# A minibinder against the helical face of MepS

The surface this binder covers is a long helical stretch near the N-terminus of its target, the murein DD-endopeptidase MepS/murein LD-carboxypeptidase of Gammaproteobacteria. Aromatic and aliphatic side chains lie along it, interspersed with polar and charged ones.

Target sequence: MQWVVKHHHWQASQDEFENLVRNVDVKSRIMDQYADWKGVRYRLGGSTKKGIDCSGFVQRTFREQFGLELPRSTYEQQEMGKSVSRSNLRTGDLVLFRAGSTGRHVGIYIGNNQFVHASTSSGVIISSMNEPYWKKRYNEARRVLSRS

Starting binder, 94 residues: QEKKKEEREERREKMLKSIRKLLRSVEKLVEAAEKGGDKDEAVKEMAANMSNNAKQLLKIVDHSDDTFSIEEIALMIKKLMELLEFVEEIIESQ

A model of the two together, with the target as the first chain:
């Protein structure tokens, strides 16, 4: 096999490996945030351990774990980054649902159809996108993390 | 529940052992690449990337608890072995 062809195959495989490493690193950081915040009750407009809402949890997670400042409201967050199809979801993507008092609810995808969010009924938890309630209400996804 | 925990830890230790073996193979690869001289600079870079890849994977598995998917880690090990094979073939063909 010619050197140029081998080098192209190497580069593609190295890129795949780097993507796998980044996906695991992103999930690890989100899970660290979850461990710190799990069970914190929901409070509309809240941003502290005394109570936090869905977009507040997303904002704090991205600021604290990734150094990325996202807007405060779910309405603004759904405009960030680029649109991602359900089939192309990656760990760290924002998943948006038609739910909650404002009509919009946001969480953070962590793979295997699971997401971390501040639930109105349960506080900060992991939920499944395959549960009927969330499946019926799924709206869109936004990718706010870049490779760089 | 406790059986699942023991099986997971046993599998994690087996993965760590495999990754450490891979790291030793990569170190030999780096030594071989250094003997190639200037005309093998791309090979030296590949070997250095392999060393970094193996160290990153070791950190992930060593630092992991119940939050990492074993399947994802197994896929990373498989990809690292494929990359190692490519570089070994290139070095042997020179």
């Amino acid at each position: 096999m010619q050197w140029v062809v081998k080098h192209h195959h190497w580069q593609a495989s190295q890129d795949e490996f780097e993507n796998l490493v980044r996906n695991v690193d992103v999930k690890s950081r989100i899970m660290d945030q979850y461990a710190d915040w799990k069970g914190v009750r929901y409070r509309l407009g809240g941003s502290t351990k005394k109570g936090i809402d869905c977009s507040g949890f997303v904002q704090r997670t991205f600021r604290e774990q990734f150094g990325l400042e996202l807007p405060r409201s779910t309405y603004e967050q759904q405009e960030m980054g680029k649109s991602v199809s359900r089939s192309n979801l990656r760990t760290g993507d924002l998943v948006l649902f038609r739910a909650g008092s404002t009509g919009r609810h946001v969480g953070i995808y962590i793979g295997n159809n699971q997401f971390v969010h501040a639930s109105t009924s349960s506080g900060v938890i992991i939920s499944s996108m395959n549960e009927p309630y969330w499946k019926k209400r799924y709206n869109e996804a936004r990718r706010v993390l870049s490779r760089s | 529940q406790e059986k699942k925990k023991e099986e997971r830890e046993e599998r994690r230790e087996k993965m760590l052992k495999s990754i450490r073996k891979l790291l030793r193979s990569v170190e030999k690869l780096v030594e071989a690449a250094e003997k190639g001289g200037d005309k093998d600079e791309a090979v030296k870079e590949m070997a250095a990337n392999m060393s970094n890849n193996a160290k990153q994977l070791l950190k992930i598995v060593d630092h992991s608890d119940d939050t990492f998917s074993i399947e994802e880690i197994a896929l990373m090990i498989k990809k690292l072995m494929e990359l190692l094979e490519f570089v070994e073939e290139i070095i042997e063909s020179q």

The binder meets this surface with its second and third helices and the loop between them. Every structure and outcome here is computed, a plausible forecast that no measurement has checked. Each variant is made from the best design so far and compared with it.

## K79A

What happens when K79, on the binder's third helix, shrinks to alanine? Computed binding goes down, and the edit is dropped. The lysine forms a salt bridge with target E16, which alanine cannot make. The variant has no reliable placement on the target, so the lost charge pair is a likely but unconfirmed cause.

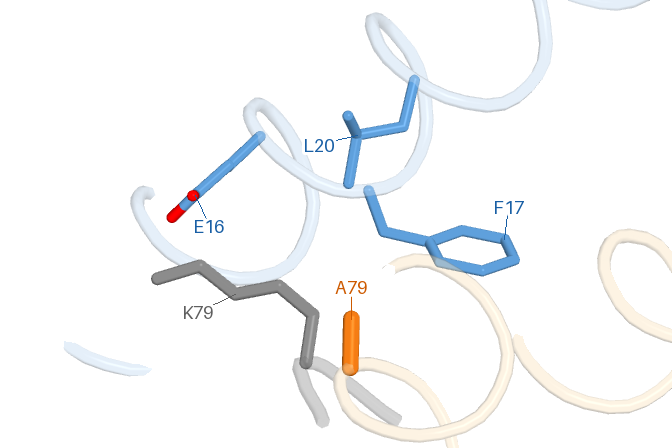
K79A beside target E16, F17 and L20, with the old side chain gray, the new one orange and target residues blue. In every panel, a dashed line is a polar contact in that particular model; the description keeps to bonds found in a majority of the models.

## Q56L

How does leucine fare in place of Q56, on the binder's second helix? It ranks worse and is not kept. The glutamine only grazes target F17 and V21, hydrophobic neighbors that might seem to suit leucine. Yet the variant's position becomes uncertain, and the contacts do not say why.

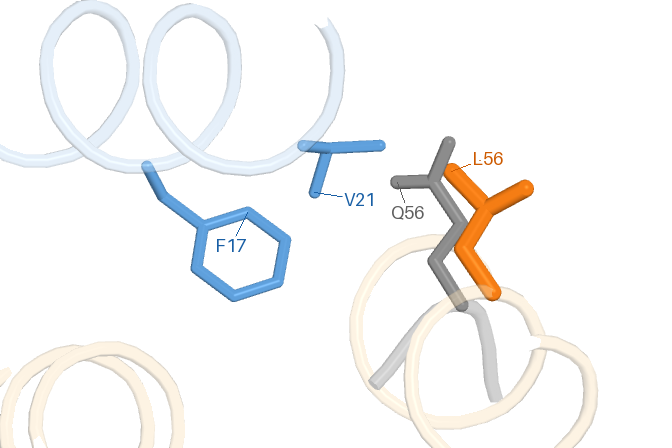
Q56L with target F17 and V21.

## L75P

What does proline do at position 75, early in the binder's third helix? The variant is predicted to bind more tightly and becomes the best design so far. L75 rests against target L20, which proline hardly reaches. Elsewhere, binder K79 gains contact with target F17, while binder I60 loses target V21. These exchanges do not clearly explain the gain; proline may adjust how the helix sits.

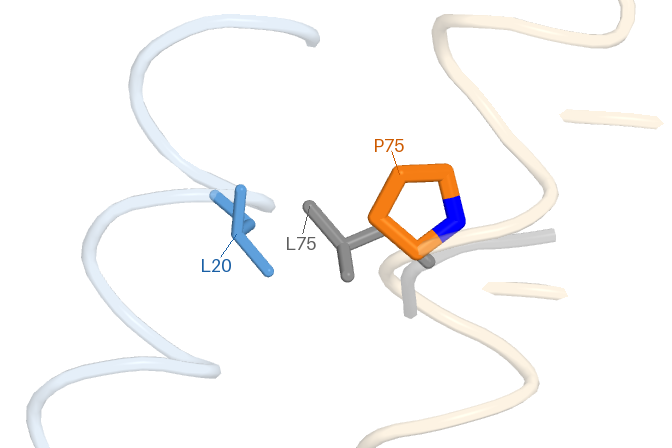
L75P with target L20.

## N53L

Can leucine stand in for N53 on the binder's second helix? The edit is expected to reduce affinity sharply and is discarded. Asparagine hydrogen-bonds to target Q14 while lying against F17. Leucine is similar in size but has no polar group, which may be why the model finds no convincing complex.

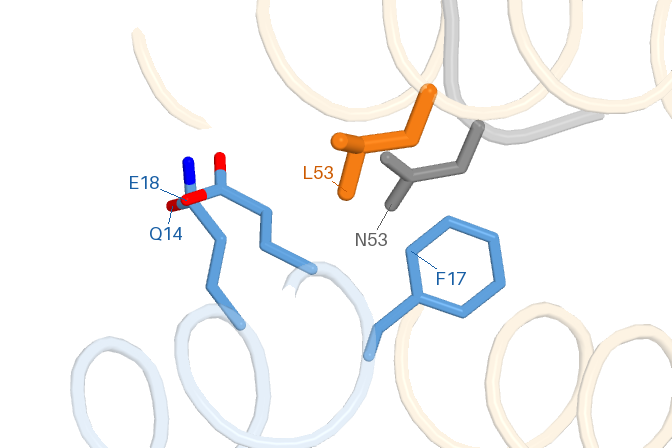
N53L with target Q14, F17 and E18.

## N49R+I70P+F86K

What comes of combining N49R, on the binder's second helix, with I70P and F86K on its third? Computed binding goes up, and all three edits are carried forward.

N49 only brushes target W10 and Q14. Arginine lies against both and forms salt bridges with D15 and E18, a natural match for this acidic patch. Position 70 has no lasting target contact before or after, and F86K gives up most of its contact with target K6 and W10. Binder N53 also switches its hydrogen bond from target Q14 to E18, and binder I60 reaches target D25. Arginine is an attractive explanation, but this variant cannot separate the edits.

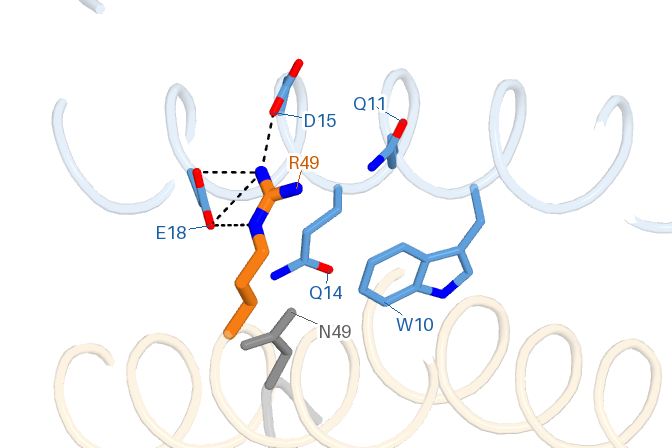
N49R with target W10, Q11, Q14, D15 and E18.

## T67V+E72Y+K79R

What if the binder's loop takes T67V while its third helix takes E72Y and K79R? The variant ranks far worse and is set aside. Before the edits, T67 touches target K27 and M31, and E72 forms a salt bridge with K27. K79 pairs with target E16, hydrogen-bonds to S13 and leans on F17. Tyrosine removes a charge and arginine reshapes another, but with no dependable structure, blame cannot be assigned.

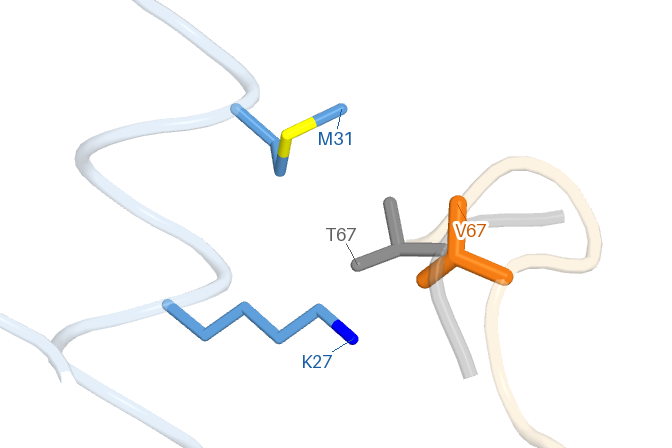
T67V with target K27 and M31, the variant laid onto the earlier design's pose.

## M46P+Q56V+I90M

How do M46P and Q56V, on the binder's second helix, fare alongside I90M on its third? Together they are expected to hurt a great deal, and none is kept.

P46 retains target W10 and adds a backbone hydrogen bond to Q14, but loses H7. V56 touches target D25 as well as V21, and M90 trades target K6 for H7. Binder A42 leaves target W3, and hydrogen bonds from binder S64 to target S28 and from the L83 backbone to target W10 disappear. A mid-helix proline could distort the binder, though its effect is not isolated.

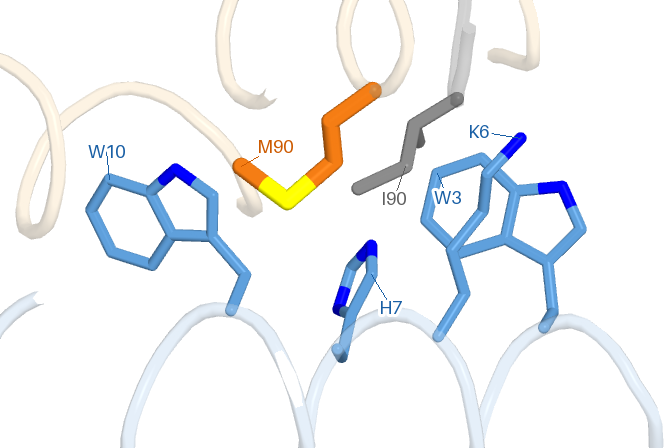
I90M with target W3, K6, H7 and W10.

## F68K

What follows when F68, in the binder's loop, becomes lysine? Computed binding falls steeply, so phenylalanine stays. Its ring lies across target V24, K27 and S28. Lysine probably covers that patch poorly and brings a positive charge near K27, although the variant cannot be placed with confidence.

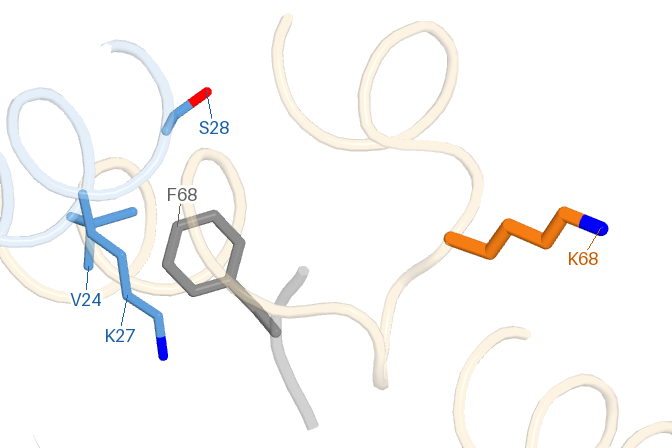
F68K with target V24, K27 and S28, the variant laid onto the earlier design's pose.

## M50R+T67F+I90V

What about editing the binder's second helix, loop and third helix at once, with M50R, T67F and I90V? The variant is predicted to bind much more weakly and is dropped. Beforehand, M50 sits against target W10, T67 against K27 and M31, and I90 against W3, K6 and W10. A new charge at 50 or a shorter side chain at 90 could disturb the fit around W10, but no trustworthy complex emerges to single out any edit.

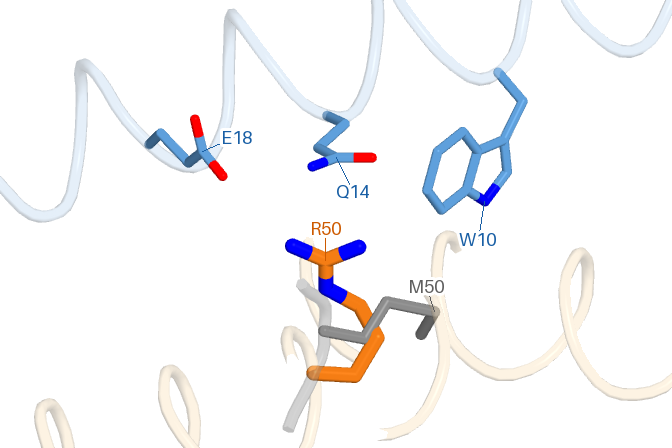
M50R with target W10, Q14 and E18.

## I90L

Does it matter whether binder position 90 holds isoleucine or leucine? Computed binding is about the same, and isoleucine is retained. Leucine keeps target W3 and K6, loses W10 and adds a backbone hydrogen bond to W3. The two isomers seem to serve this end of the interface about equally.

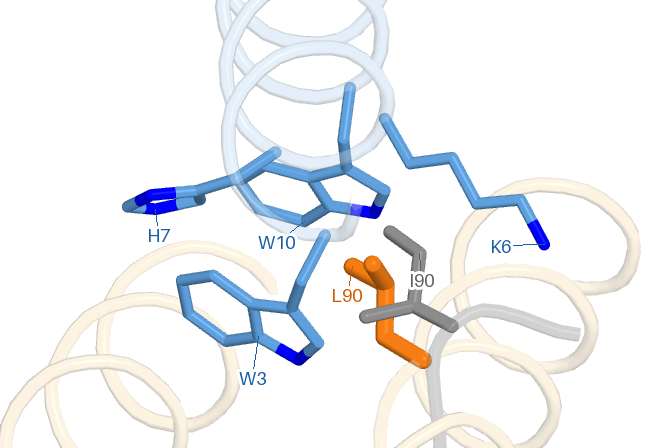
I90L with target W3, K6, H7 and W10.

## S93K

What does lysine do in place of S93, at the binder's C-terminal tip? It ranks far worse and is left behind. Serine makes only glancing contact with target W3 and K6, and the variant has no settled position. Repulsion from K6 is possible, but such light contacts hardly explain so large a drop.

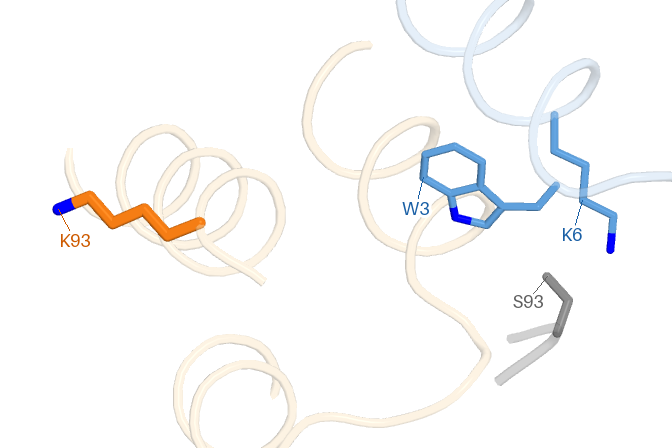
S93K with target W3 and K6, the variant laid onto the earlier design's pose.

## T67F

How does T67F, in the binder's loop, behave alone? It is expected to enhance affinity, giving a new best design so far. Threonine touches target K27 and M31; phenylalanine lies against M31 and hydrogen-bonds to K27 through its backbone. An aromatic ring plausibly suits the nonpolar methionine better. Meanwhile, binder N53 returns its hydrogen bond from target E18 to Q14, and binder S64 loses its bond to target S28.

This edit was also part of M50R+T67F+I90V, so that loss probably involved one or both of its companions.

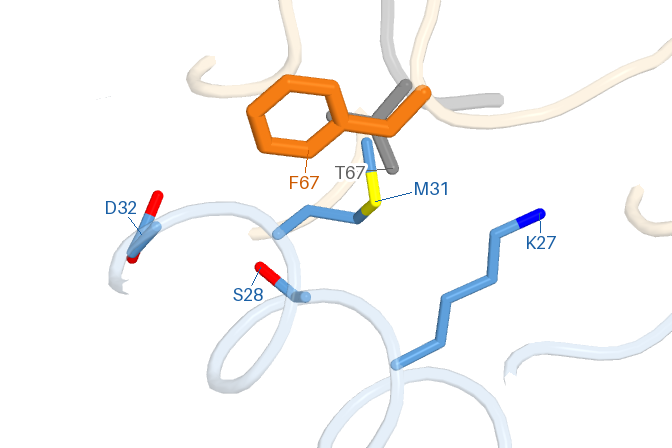
T67F with target K27, S28, M31 and D32.

## R49N

What happens if binder R49 reverts to asparagine? Computed binding goes down sharply, and arginine stays. Asparagine keeps target W10 but loses Q14 and the salt bridges with D15 and E18. Binder N53 and Q56 also lose contact with target E18 and V21, respectively. New hydrogen bonds, from binder E72 to target N112 and binder K86 to target S13, do not compensate. This variant isolates position 49 and supports arginine as a contributor to the earlier three-edit gain.

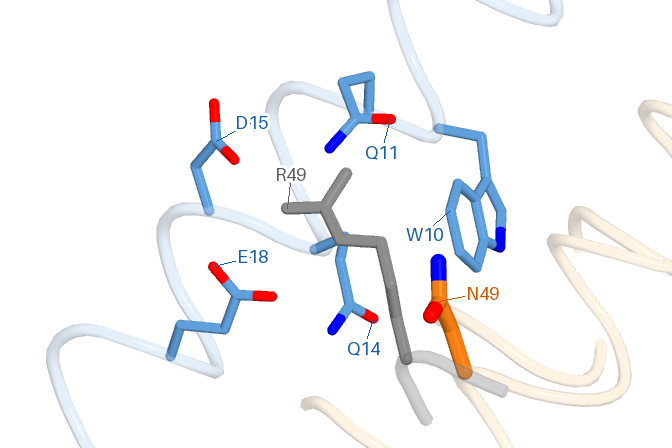
R49N with target W10, Q11, Q14, D15 and E18.

## F68V

How does a small hydrophobic residue, valine, do at binder position 68? It is predicted to bind far more weakly and is not adopted. Valine still touches target V24 and S28 but no longer reaches K27. Neighboring F67 gains target A35 while losing its backbone hydrogen bond to K27. Taken with F68K, this suggests that the site needs the ring's breadth as well as its nonpolar character.

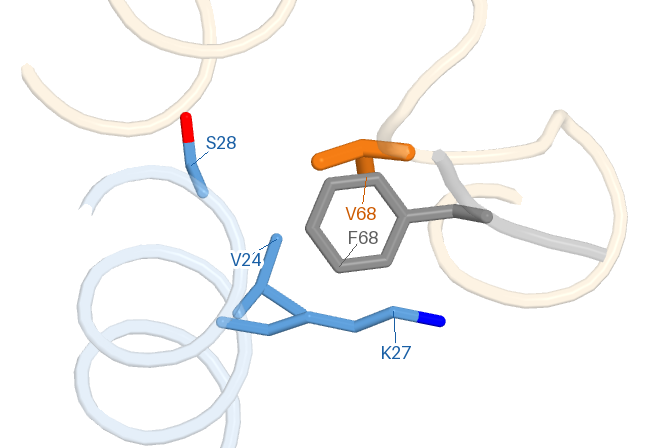
F68V with target V24, K27 and S28.

## M46I+R49K+F68Y

What do three conservative edits to the binder, M46I, R49K and F68Y, add up to? They are expected to reduce affinity greatly, and all are discarded. Isoleucine adds branching where M46 meets target H7 and W10. Lysine keeps the charge facing target D15 and E18 but lacks arginine's broad tip, and tyrosine adds a hydroxyl to the ring beside target V24, K27 and S28. The resulting complex is too uncertain to show which change matters.

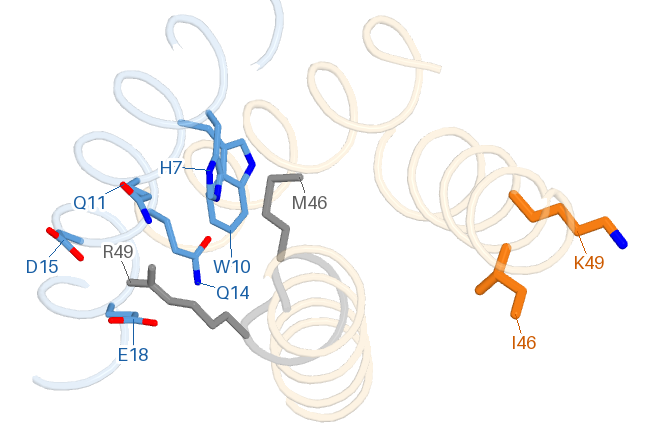
R49K and M46I with target H7, W10, Q11, Q14, D15 and E18, the variant laid onto the earlier design's pose.

## N53K

What if binder N53 becomes positively charged lysine? The variant ranks far worse, so asparagine remains. N53 hydrogen-bonds to target Q14 and nestles against F17 and E18. Lysine might have paired with E18, but no credible arrangement is found. Since leucine also fares badly, the site probably favors a side chain that is both short and polar.

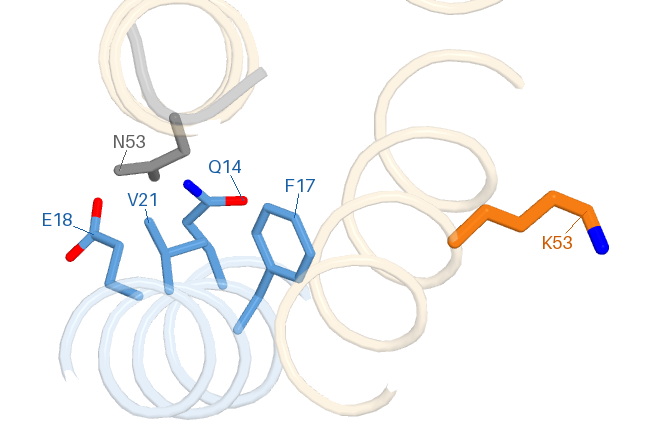
N53K with target Q14, F17, E18 and V21.

## E89Q

What is the effect of removing the charge from E89, on the binder's third helix? The ranking is essentially unchanged, and glutamate is kept. It only skims target K6, and glutamine makes no persistent target contact. Binder K39 also lets go of target W3. This peripheral charge appears to contribute little.

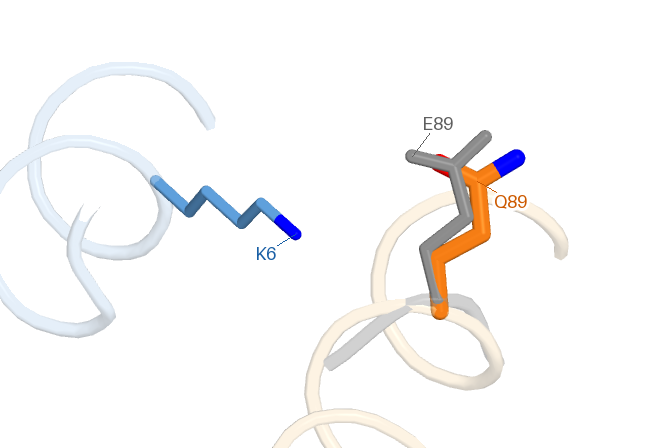
E89Q with target K6.

## M76L

How does leucine compare with M76, on the binder's third helix? Computed binding goes up, and the edit is kept. Both side chains sit among target F17, L20, V21 and V24, and binder K79 now lies closer against target E16. With the same partners at position 76, the contacts say little about the gain; the less flexible leucine may fit this hydrophobic patch more snugly.

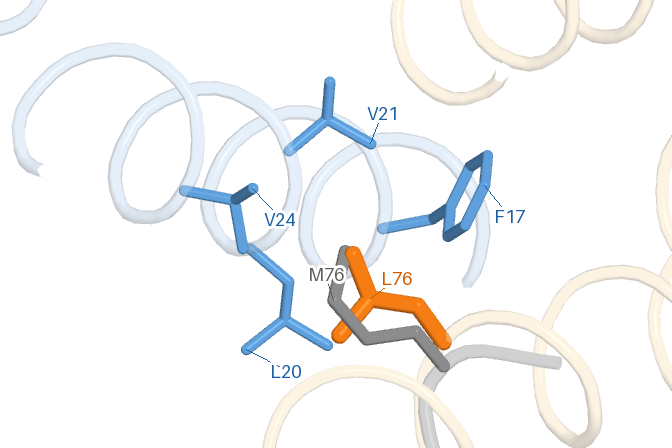
M76L with target F17, L20, V21 and V24.

## What this target wants

The best design overall carries N49R+T67F+I70P+L75P+M76L+F86K. It ranks far better than the start, and its interface is modelled with confidence.

Final sequence: QEKKKEEREERREKMLKSIRKLLRSVEKLVEAAEKGGDKDEAVKEMAARMSNNAKQLLKIVDHSDDFFSPEEIAPLIKKLMELLEKVEEIIESQ

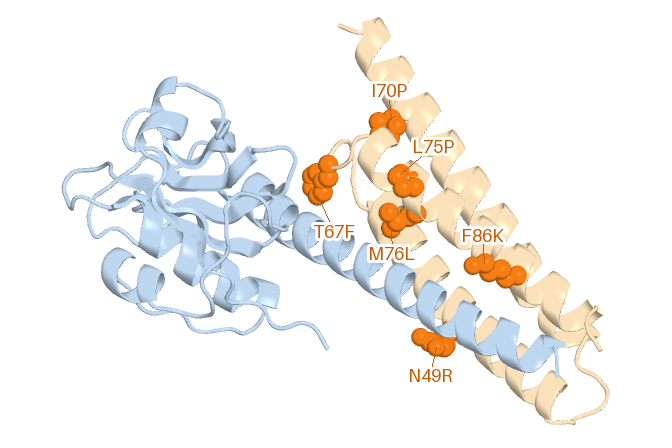
The whole final complex, with the target pale blue, the binder pale orange and side chains that differ from the start as orange spheres.

The predictions favor nonpolar coverage along the target's helical face. Binder M46, M50, L83 and V87 surround target W10, while isoleucine or leucine at 90 covers target W3 and K6. Leucine at 76 suits the patch formed by target F17, L20, V21 and V24. In the binder's loop, phenylalanine is favored both at 67, against target M31, and at 68, across target V24, K27 and S28.

Between these patches, the predictions favor well-matched polar groups: arginine at 49 for target D15 and E18, asparagine at 53 for Q14, and lysine at 79 for E16. Binder E72 pairs with target K27, though it is never edited alone. Proline at 75 is also favored, for unclear reasons.

They disfavor shortening binder residues 49 or 79, putting leucine or lysine at 53, and replacing the ring at 68 with valine or lysine. Leucine at 56 and lysine at 93 are also expected to hurt, so a light contact does not make a position free to change.